# Reading a Binder's Interface, One Replacement at a Time

The target is a xylose isomerase-like TIM barrel domain-containing protein from Aspergillus, or possibly one domain of it. The binder is a minibinder of 64 residues.

Target sequence: MLPASCSPPISTDDGFIEESHRAGGPNLCGFPSVFCGTISVEECPMEDIWTIATKWDIKIITFYMGNFKPRFELSKEPTPTLRLRAPNKSKTHWLEAAREIYQRLCEDGLHIAVEILDESYDFLSNI

Starting binder sequence: MAWVLELINYDLSVEEFKEIWKAFLELVREIEEKLKKEGLPSSSRKKYSFKFLGVDIVLIVVFP

Computed backbone of the complex, before any changes:
């Protein structure tokens, strides 16, 4: 967290964060992270997710869902996450978009964190 | 197994994306069946490239 003159990021009580390279939540695993397993995507409402991203002018390059752990804390419990890669120029809207996408997943009973990540980062890091 | 959809240099309508997503899920199912019969490959990643509706689609399969 920044110096004491800076309050916690807005809406930190819902577990969403914004960083220079990513935004999303709730409770994203630490970055850099590693992919450590799959989760089912058969009922994922990707059409609605695409619509939400388009509304926010976010050009999604990559979609995938999986379990992630912080690279250097592999003993931690994995975090199921929908990870999306997009150009950083749209970053202004990432936090808002991630919240809306998460809400949409929750409407279907899918309690999966949403992470929008800068396109320059490798989303499939070594295990 | 994990799979990833990557779309390169696209301007897609919602309707076009619906068709691509449907085709992607079918391809995932087909590849999973093929891997069950043939066994897992030796590499930790395998990349499949397809063209659908004039769009280049890249499927990346990651093995545990």
């Amino acid at each position: 967290m920044l110096p004491a003159s800076c309050s916690p990021p807005i809406s930190t009580d819902d577990g969403f964060i914004e960083e220079s390279h990513r935004a999303g939540g709730p409770n994203l695993c630490g970055f850099p992270s590693v992919f450590c397993g799959t989760i089912s995507v058969e009922e994922c409402p990707m059409e609605d997710i695409w619509t939400i991203a388009t509304k926010w002018d976010i050009k999604i390059i990559t979609f995938y869902m999986g379990n992630f752990k912080p690279r250097f804390e592999l003993s931690k419990e994995p975090t199921p996450t929908l990870r999306l890669r997009a150009p950083n120029k749209s970053k202004t809207h990432w936090l808002e978009a991630a919240r809306e996408i998460y809400q949409r997943l929750c409407e279907d009973g899918l309690h999966i964190a949403v992470e929008i990540l800068d396109e320059s980062y490798d989303f499939l890091s070594n295990i | 197994m994990a799979w990833v959809l990557e779309l390169i240099n696209y301007d897609l309508s919602v309707e076009e994306f619906k068709e691509i997503w449907k085709a992607f899920l079918e391809l995932v199912r087909e590849i999973e069946e093929k891997l069950k019969k043939e066994g897992l490959p030796s590499s930790s990643r395998k990349k499949y490239s397809f063209k659908f509706l004039g769009v280049d689609i890249v499927l990346i399969v990651v093995f545990p």

Every structure and every binding outcome here is computed; nothing was measured in a lab.

The site on the target is mostly greasy and aromatic. Its strands offer F35, I61, F63 and Y64, its helices M46, W50, F123 and L124. Charge sits around this surface, with E42, E47, K59 and R85. In the starting model, the binder lays its first strand along target residues I61 and F63, and its first helix covers M46, E47 and W50. Binder residues from the third strand reach F35 and L124.

Each design below changes the parent, meaning the best design so far.

## 1. A2L

This design makes a single replacement, A2L, on the binder's first strand. It is predicted to bind more tightly, and it becomes the parent. A2 touches only the target's F35. L2 keeps that contact and adds Y64 and I127. The likely reason is size: leucine offers more greasy surface to a greasy patch.

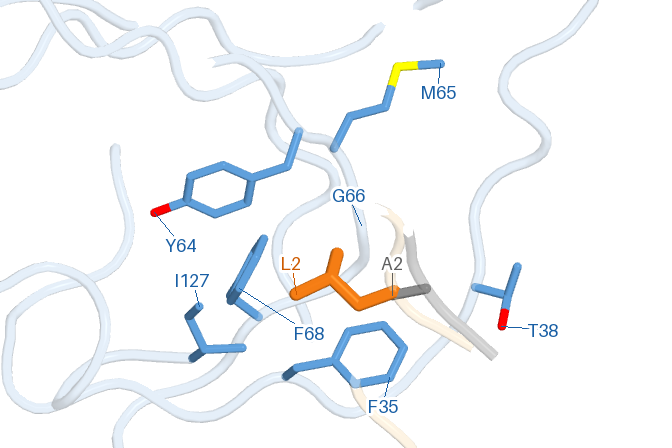
Close-up of A2L with the old side chain in gray, the new one in orange, and target residues including F35, Y64 and I127 in blue. Each close-up shows one of several predicted models, with close polar atoms joined by dashes; a bond that most other predictions lack is treated as absent in the text.

## 2. L5F, Y10P, L25K and I60M

Four replacements arrive together: L5F on the first strand, Y10P in the loop after it, L25K on the first helix and I60M on the third strand. The modelled interface improves, and all four are carried forward. F5 keeps its backbone pairing with the target's F63 and adds V41 to its packing, while M60 packs more firmly on L124. P10 gives up Y10's contacts with W50, K59 and I60, but the neighboring D11 gains a salt bridge with K59. K25 lies close to E42, a favorable pairing of charges. The larger greasy surface at position 5 may help, though no single replacement can claim the gain.

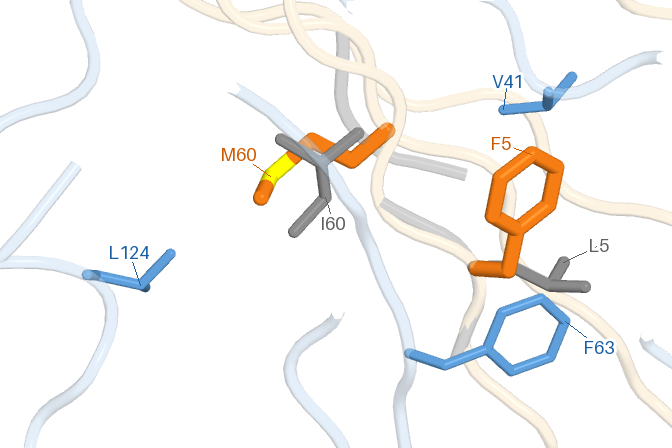
Close-up of L5F and I60M beside target residues V41, F63 and L124.

## 3. F52V and V62I

The replacements are F52V on the second strand and V62I on the third. Together they are predicted to strengthen binding, and this design is the new parent. The contacts explain little of it. Position 52 has no steady contact with the target before or after, and I62 only grazes L124 and I127. Elsewhere, L12 gains a backbone hydrogen bond to W50, while F24 loses its packing on F63.

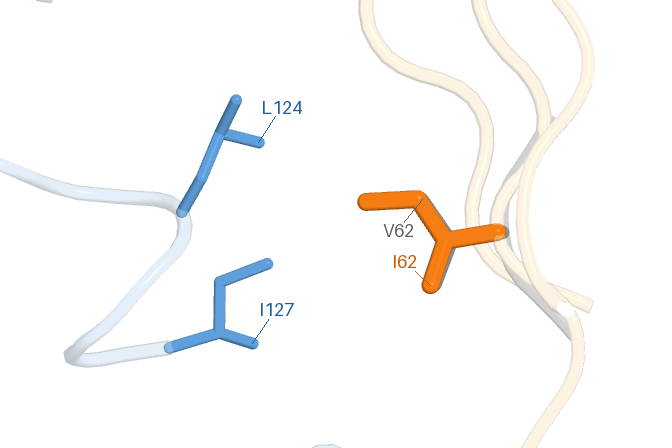
Close-up of V62I near target residues L124 and I127.

## 4. L2Q, W3F, F5H and I62H

Here L2Q, W3F and F5H alter the first strand, and I62H the third. The predicted effect is strongly negative, so the parent stays. The binder shifts on the target. Q2 leaves F35, Y64 and I127 for T38, I39 and S40, and H5 loses both V41 and the backbone pairing with F63. Polar side chains probably suit this greasy surface poorly, but the four changes can't be separated.

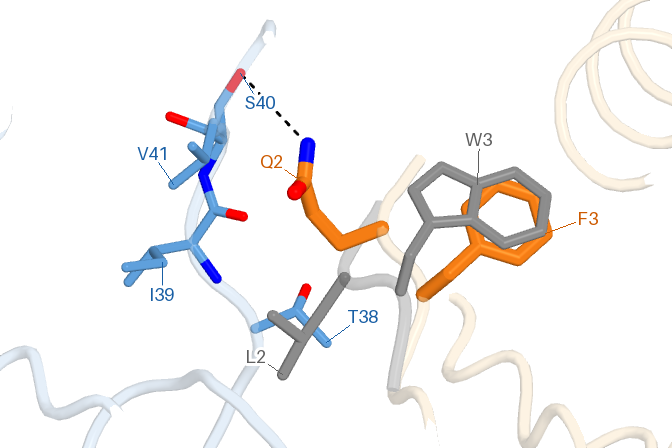
Close-up of L2Q and W3F near target residues T38, I39, S40 and V41, with the old binder laid onto the new pose.

## 5. M1Q, L2Y, V4L and F17W

M1Q, L2Y and V4L sit at the start of the binder, and F17W on its first helix. This design is predicted to bind much more weakly, and the parent is kept. The model settles on no reliable placement, so the new contacts can't be read. In the parent, L2 packs on F35, Y64 and I127, V4 on Y64 and F123, and F17 on M46, E47, W50 and F63. The bulkier Y2 and W17 may not fit those spaces, but that is only a guess.

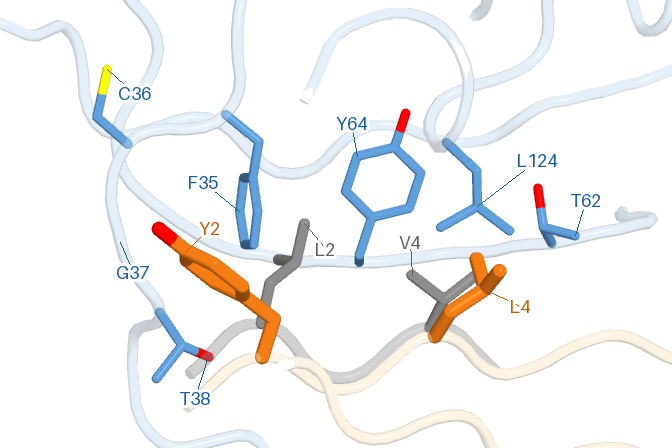
Close-up of L2Y and V4L near target residues F35, T38, Y64 and L124.

## 6. F5Y, D11N, F17E and W21F

F5Y is on the first strand, D11N in the loop, and F17E and W21F on the first helix. The set is predicted to weaken binding greatly, leaving the parent in place. Again there is no dependable pose. In the parent, D11 forms a salt bridge with K59, which a neutral asparagine can't do, and F17 packs beside E47, where a glutamate would bring a second negative charge. Either could contribute to the loss.

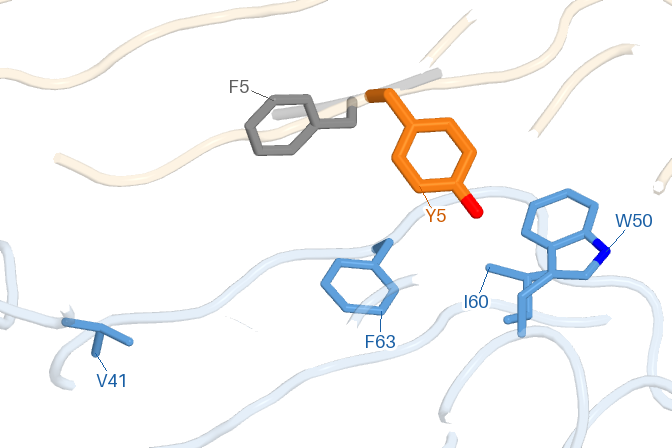
Close-up of F5Y near target residues V41, W50, I60 and F63.

## 7. M1L, F5V, F17V and R45L

The replacements are M1L and F5V at the first strand, F17V on the first helix and R45L on the second strand. The modelled interface deteriorates badly, and the parent remains. L1 keeps the backbone hydrogen bond to T38, and V5 keeps its pairing with F63 but drops V41. V17 holds M46 and W50 while losing E47 and F63. L45 loses R45's packing on L124 and its hydrogen bond to that residue's backbone. Smaller side chains at 5 and 17 probably leave less surface in contact.

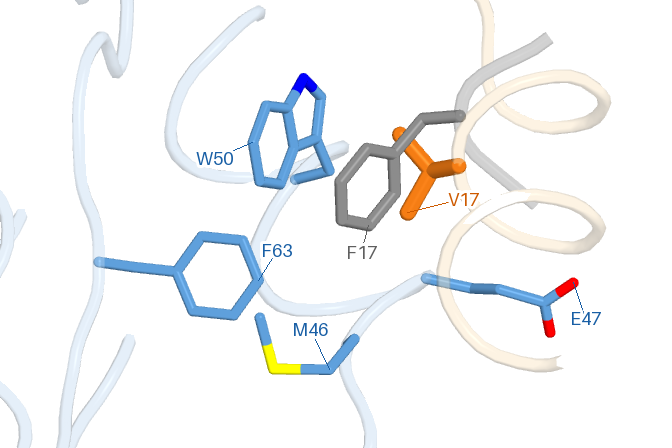
Close-up of F17V near target residues M46, E47, W50 and F63.

## 8. L2A and F5I

Two first-strand replacements, L2A and F5I, are made together. Binding is predicted to be much weaker, so neither is kept. A2 still meets F35 and now T38, but it loses Y64 and I127. I5 retains its backbone pairing and packing with F63 but not its contact with V41. The shrunken greasy surface fits the result, though the pair leaves each share unknown.

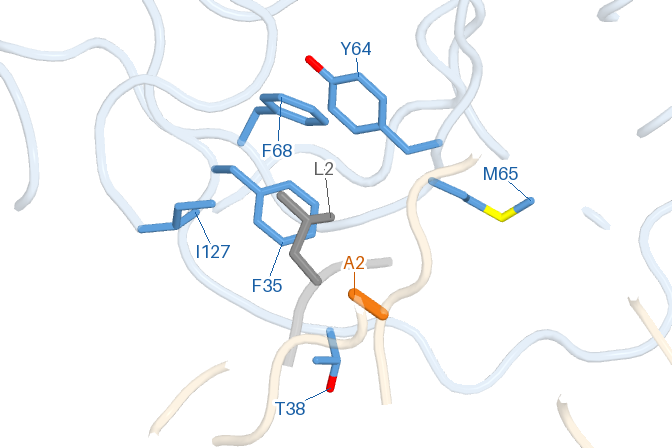
Close-up of L2A near target residues F35, T38, Y64 and I127.

## 9. V4I and F5L

V4I and F5L are neighbors on the first strand. The predicted effect is close to nil, and the parent stays as it was. I4 packs on Y64 and F123 just as V4 does. L5 keeps the backbone pairing and packing with F63 but gives up V41. Other contacts come and go: L7 gains F63, and M1 loses its backbone hydrogen bond to T38. Both new side chains remain greasy, which may be why so little changes.

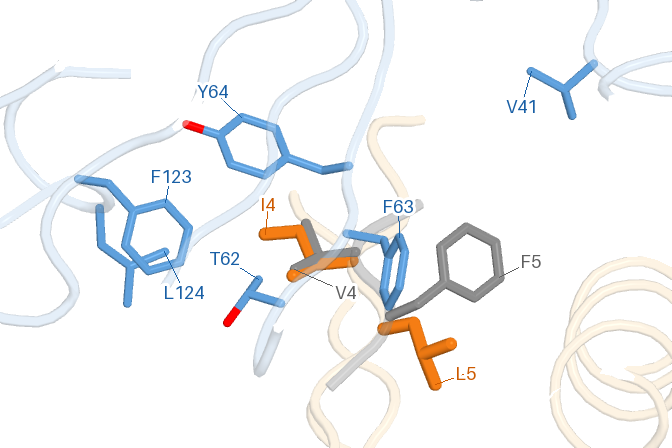
Close-up of V4I and F5L near target residues V41, F63, Y64 and F123.

## 10. V4R

V4R is a lone replacement in the middle of the first strand. It is predicted to weaken binding severely, and the parent holds. Since nothing else changes, the loss belongs to this replacement. V4 packs on Y64 and F123; R4 touches T62, Y64 and L124 but comes close to the target's R85. Two positive charges repel, and arginine is a poor match for a greasy patch, so both may count against it.

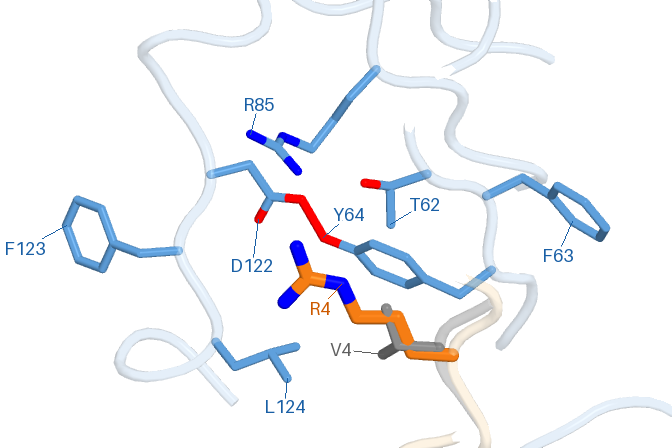
Close-up of V4R near target residues Y64, R85, F123 and L124.

## 11. L2R, P10I, F17V and R45Y

This design combines L2R on the first strand, P10I in the loop, F17V on the first helix and R45Y on the second strand. The predicted effect is heavily negative, and the parent is unchanged. No trustworthy pose emerges to show the new contacts. L2 packs on F35, Y64 and I127 in the parent, and a charged arginine is likely to be unwelcome there. The other three changes may matter as well.

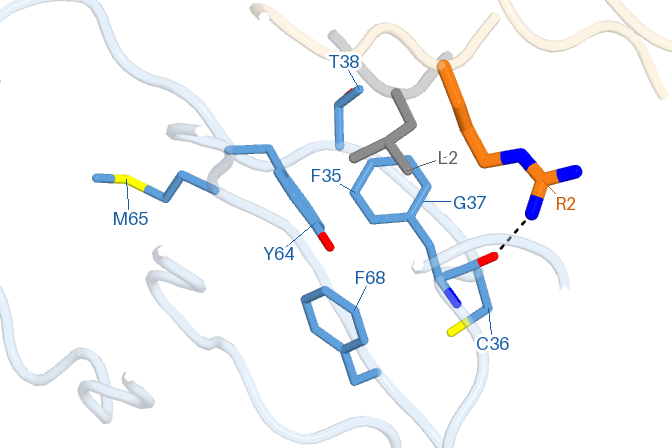
Close-up of L2R near target residues F35, T38, Y64 and F68.

## 12. W3Q and L12F

W3Q is on the first strand and L12F in the loop that follows. Together they are predicted to weaken binding by a wide margin; the parent is retained. Q3, like W3, makes only light contact with the target. F12 still packs on W50 but loses L12's backbone hydrogen bond to it. L2 also loses I127, and M60 loses L124. These losses point the right way, yet they don't fully explain so large a drop.

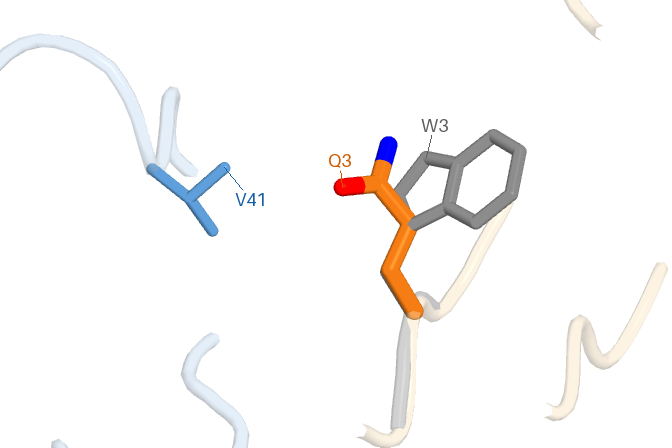
Close-up of W3Q near target residue V41.

## 13. S13I, W21I, K25N and M60D

S13I lies in the loop, W21I and K25N on the first helix, and M60D on the third strand. The design is predicted to bind far more weakly, so the parent carries on. Its pose is too uncertain to read. In the parent, W21 spans V41, M46, E47 and F63, and M60 packs on L124. A smaller isoleucine and a charged aspartate would plausibly serve those places less well.

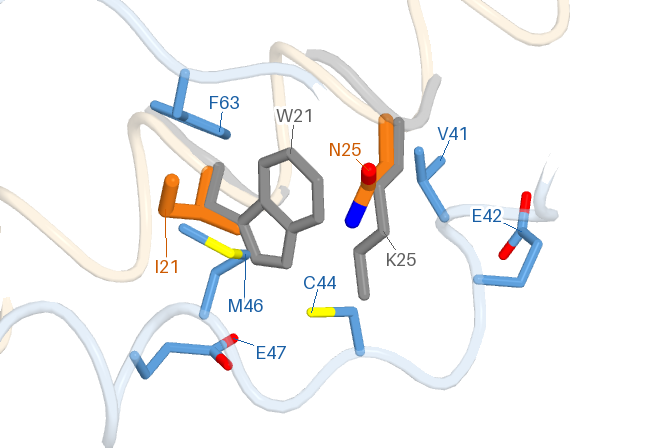
Close-up of W21I and K25N near target residues V41, E42, M46 and F63, with the variant laid onto the earlier design's pose.

## 14. L12Y, R45N, M60K and I62W

The replacements are L12Y in the loop, R45N on the second strand, and M60K and I62W on the third. Binding is predicted to be weaker, and the parent is kept. W62 packs properly on L124 and I127, which I62 only grazes. Against that, N45 and K60 both lose L124, and Y12 loses the backbone hydrogen bond to W50. The gain at 62 apparently doesn't cover the losses around it.

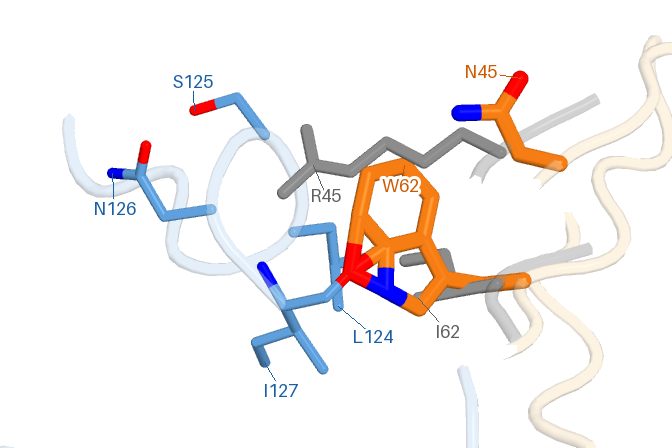
Close-up of I62W and R45N near target residues L124, S125, N126 and I127.

## 15. F5N, L7M, V14I and I62R

F5N and L7M fall on the first strand, V14I on the first helix and I62R on the third strand. The modelled interface is much worse, and the parent survives intact. With no reliable pose, only the parent's contacts are informative: F5 packs on V41 and F63, and L7 packs on W50. Polar asparagine is a doubtful substitute for phenylalanine between greasy neighbors, though the other changes can't be ruled out.

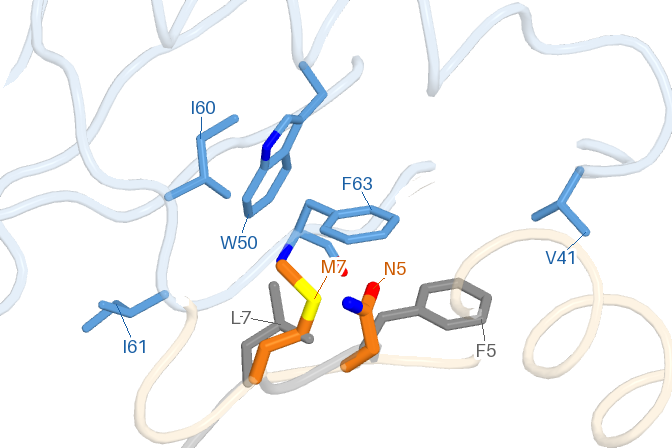
Close-up of L7M and F5N near target residues V41, W50, I61 and F63, with the variant laid onto the earlier design's pose.

## 16. F5I, F17Y, K25Y and R29E

F5I is on the first strand; F17Y, K25Y and R29E are all on the first helix. This set is predicted to weaken binding drastically, and the parent stands. The pose is unreliable. In the parent, R29 forms a salt bridge with the target's E42. Glutamate would replace that attraction with repulsion, a probable part of the loss, but not one that can be isolated.

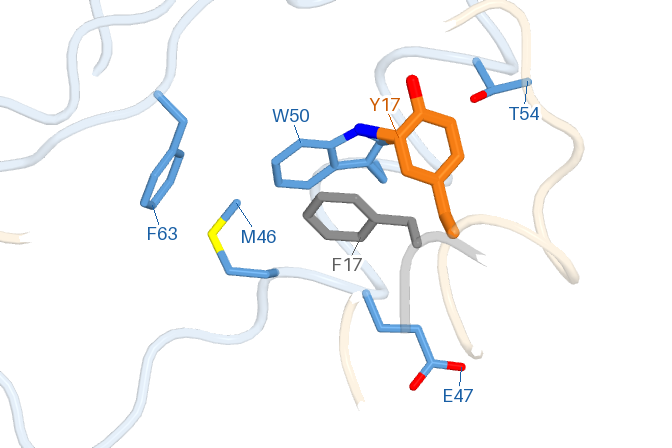
Close-up of F17Y near target residues M46, E47, W50 and F63.

## The best design

The best design is the parent set by the third design. It carries A2L, L5F, Y10P, L25K, F52V, I60M and V62I, and is predicted to bind far more tightly than the start.

Final binder sequence: MLWVFELINPDLSVEEFKEIWKAFKELVREIEEKLKKEGLPSSSRKKYSFKVLGVDIVLMVIFP

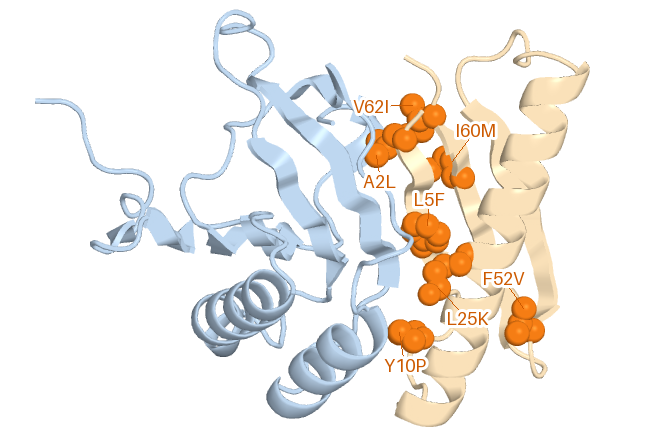
The whole final complex, with the target in pale blue, the binder in pale orange, and the side chains that differ from the start as orange spheres.

## What this target wants from a binder

The predictions favor a greasy first strand. Position 2 gives the clearest lesson: leucine beats alanine on its own, and designs with glutamine, tyrosine, arginine or a return to alanine there all fall, though always alongside other changes. Position 4 wants a small or medium greasy side chain. Isoleucine is tolerated beside F5L, while arginine alone is costly near the target's R85. At position 5, phenylalanine serves well and leucine seems acceptable; designs with valine, isoleucine, tyrosine, histidine or asparagine do worse, in mixed sets.

On the first helix, F17 and W21 cover M46, E47 and F63, with F17 also reaching W50. Every design that alters either one is predicted to be weaker, so keeping both aromatics is the cautious choice. Around this core, the model supports charges that pair with the target's: D11 with K59, and R29 with E42. At the L124 edge, R45 and a greasy M60 look worth keeping, though their replacements were never judged alone.

What to avoid is a charge set against the greasy strand surface, a like charge facing R85 or E42, and the loss of greasy bulk at position 2.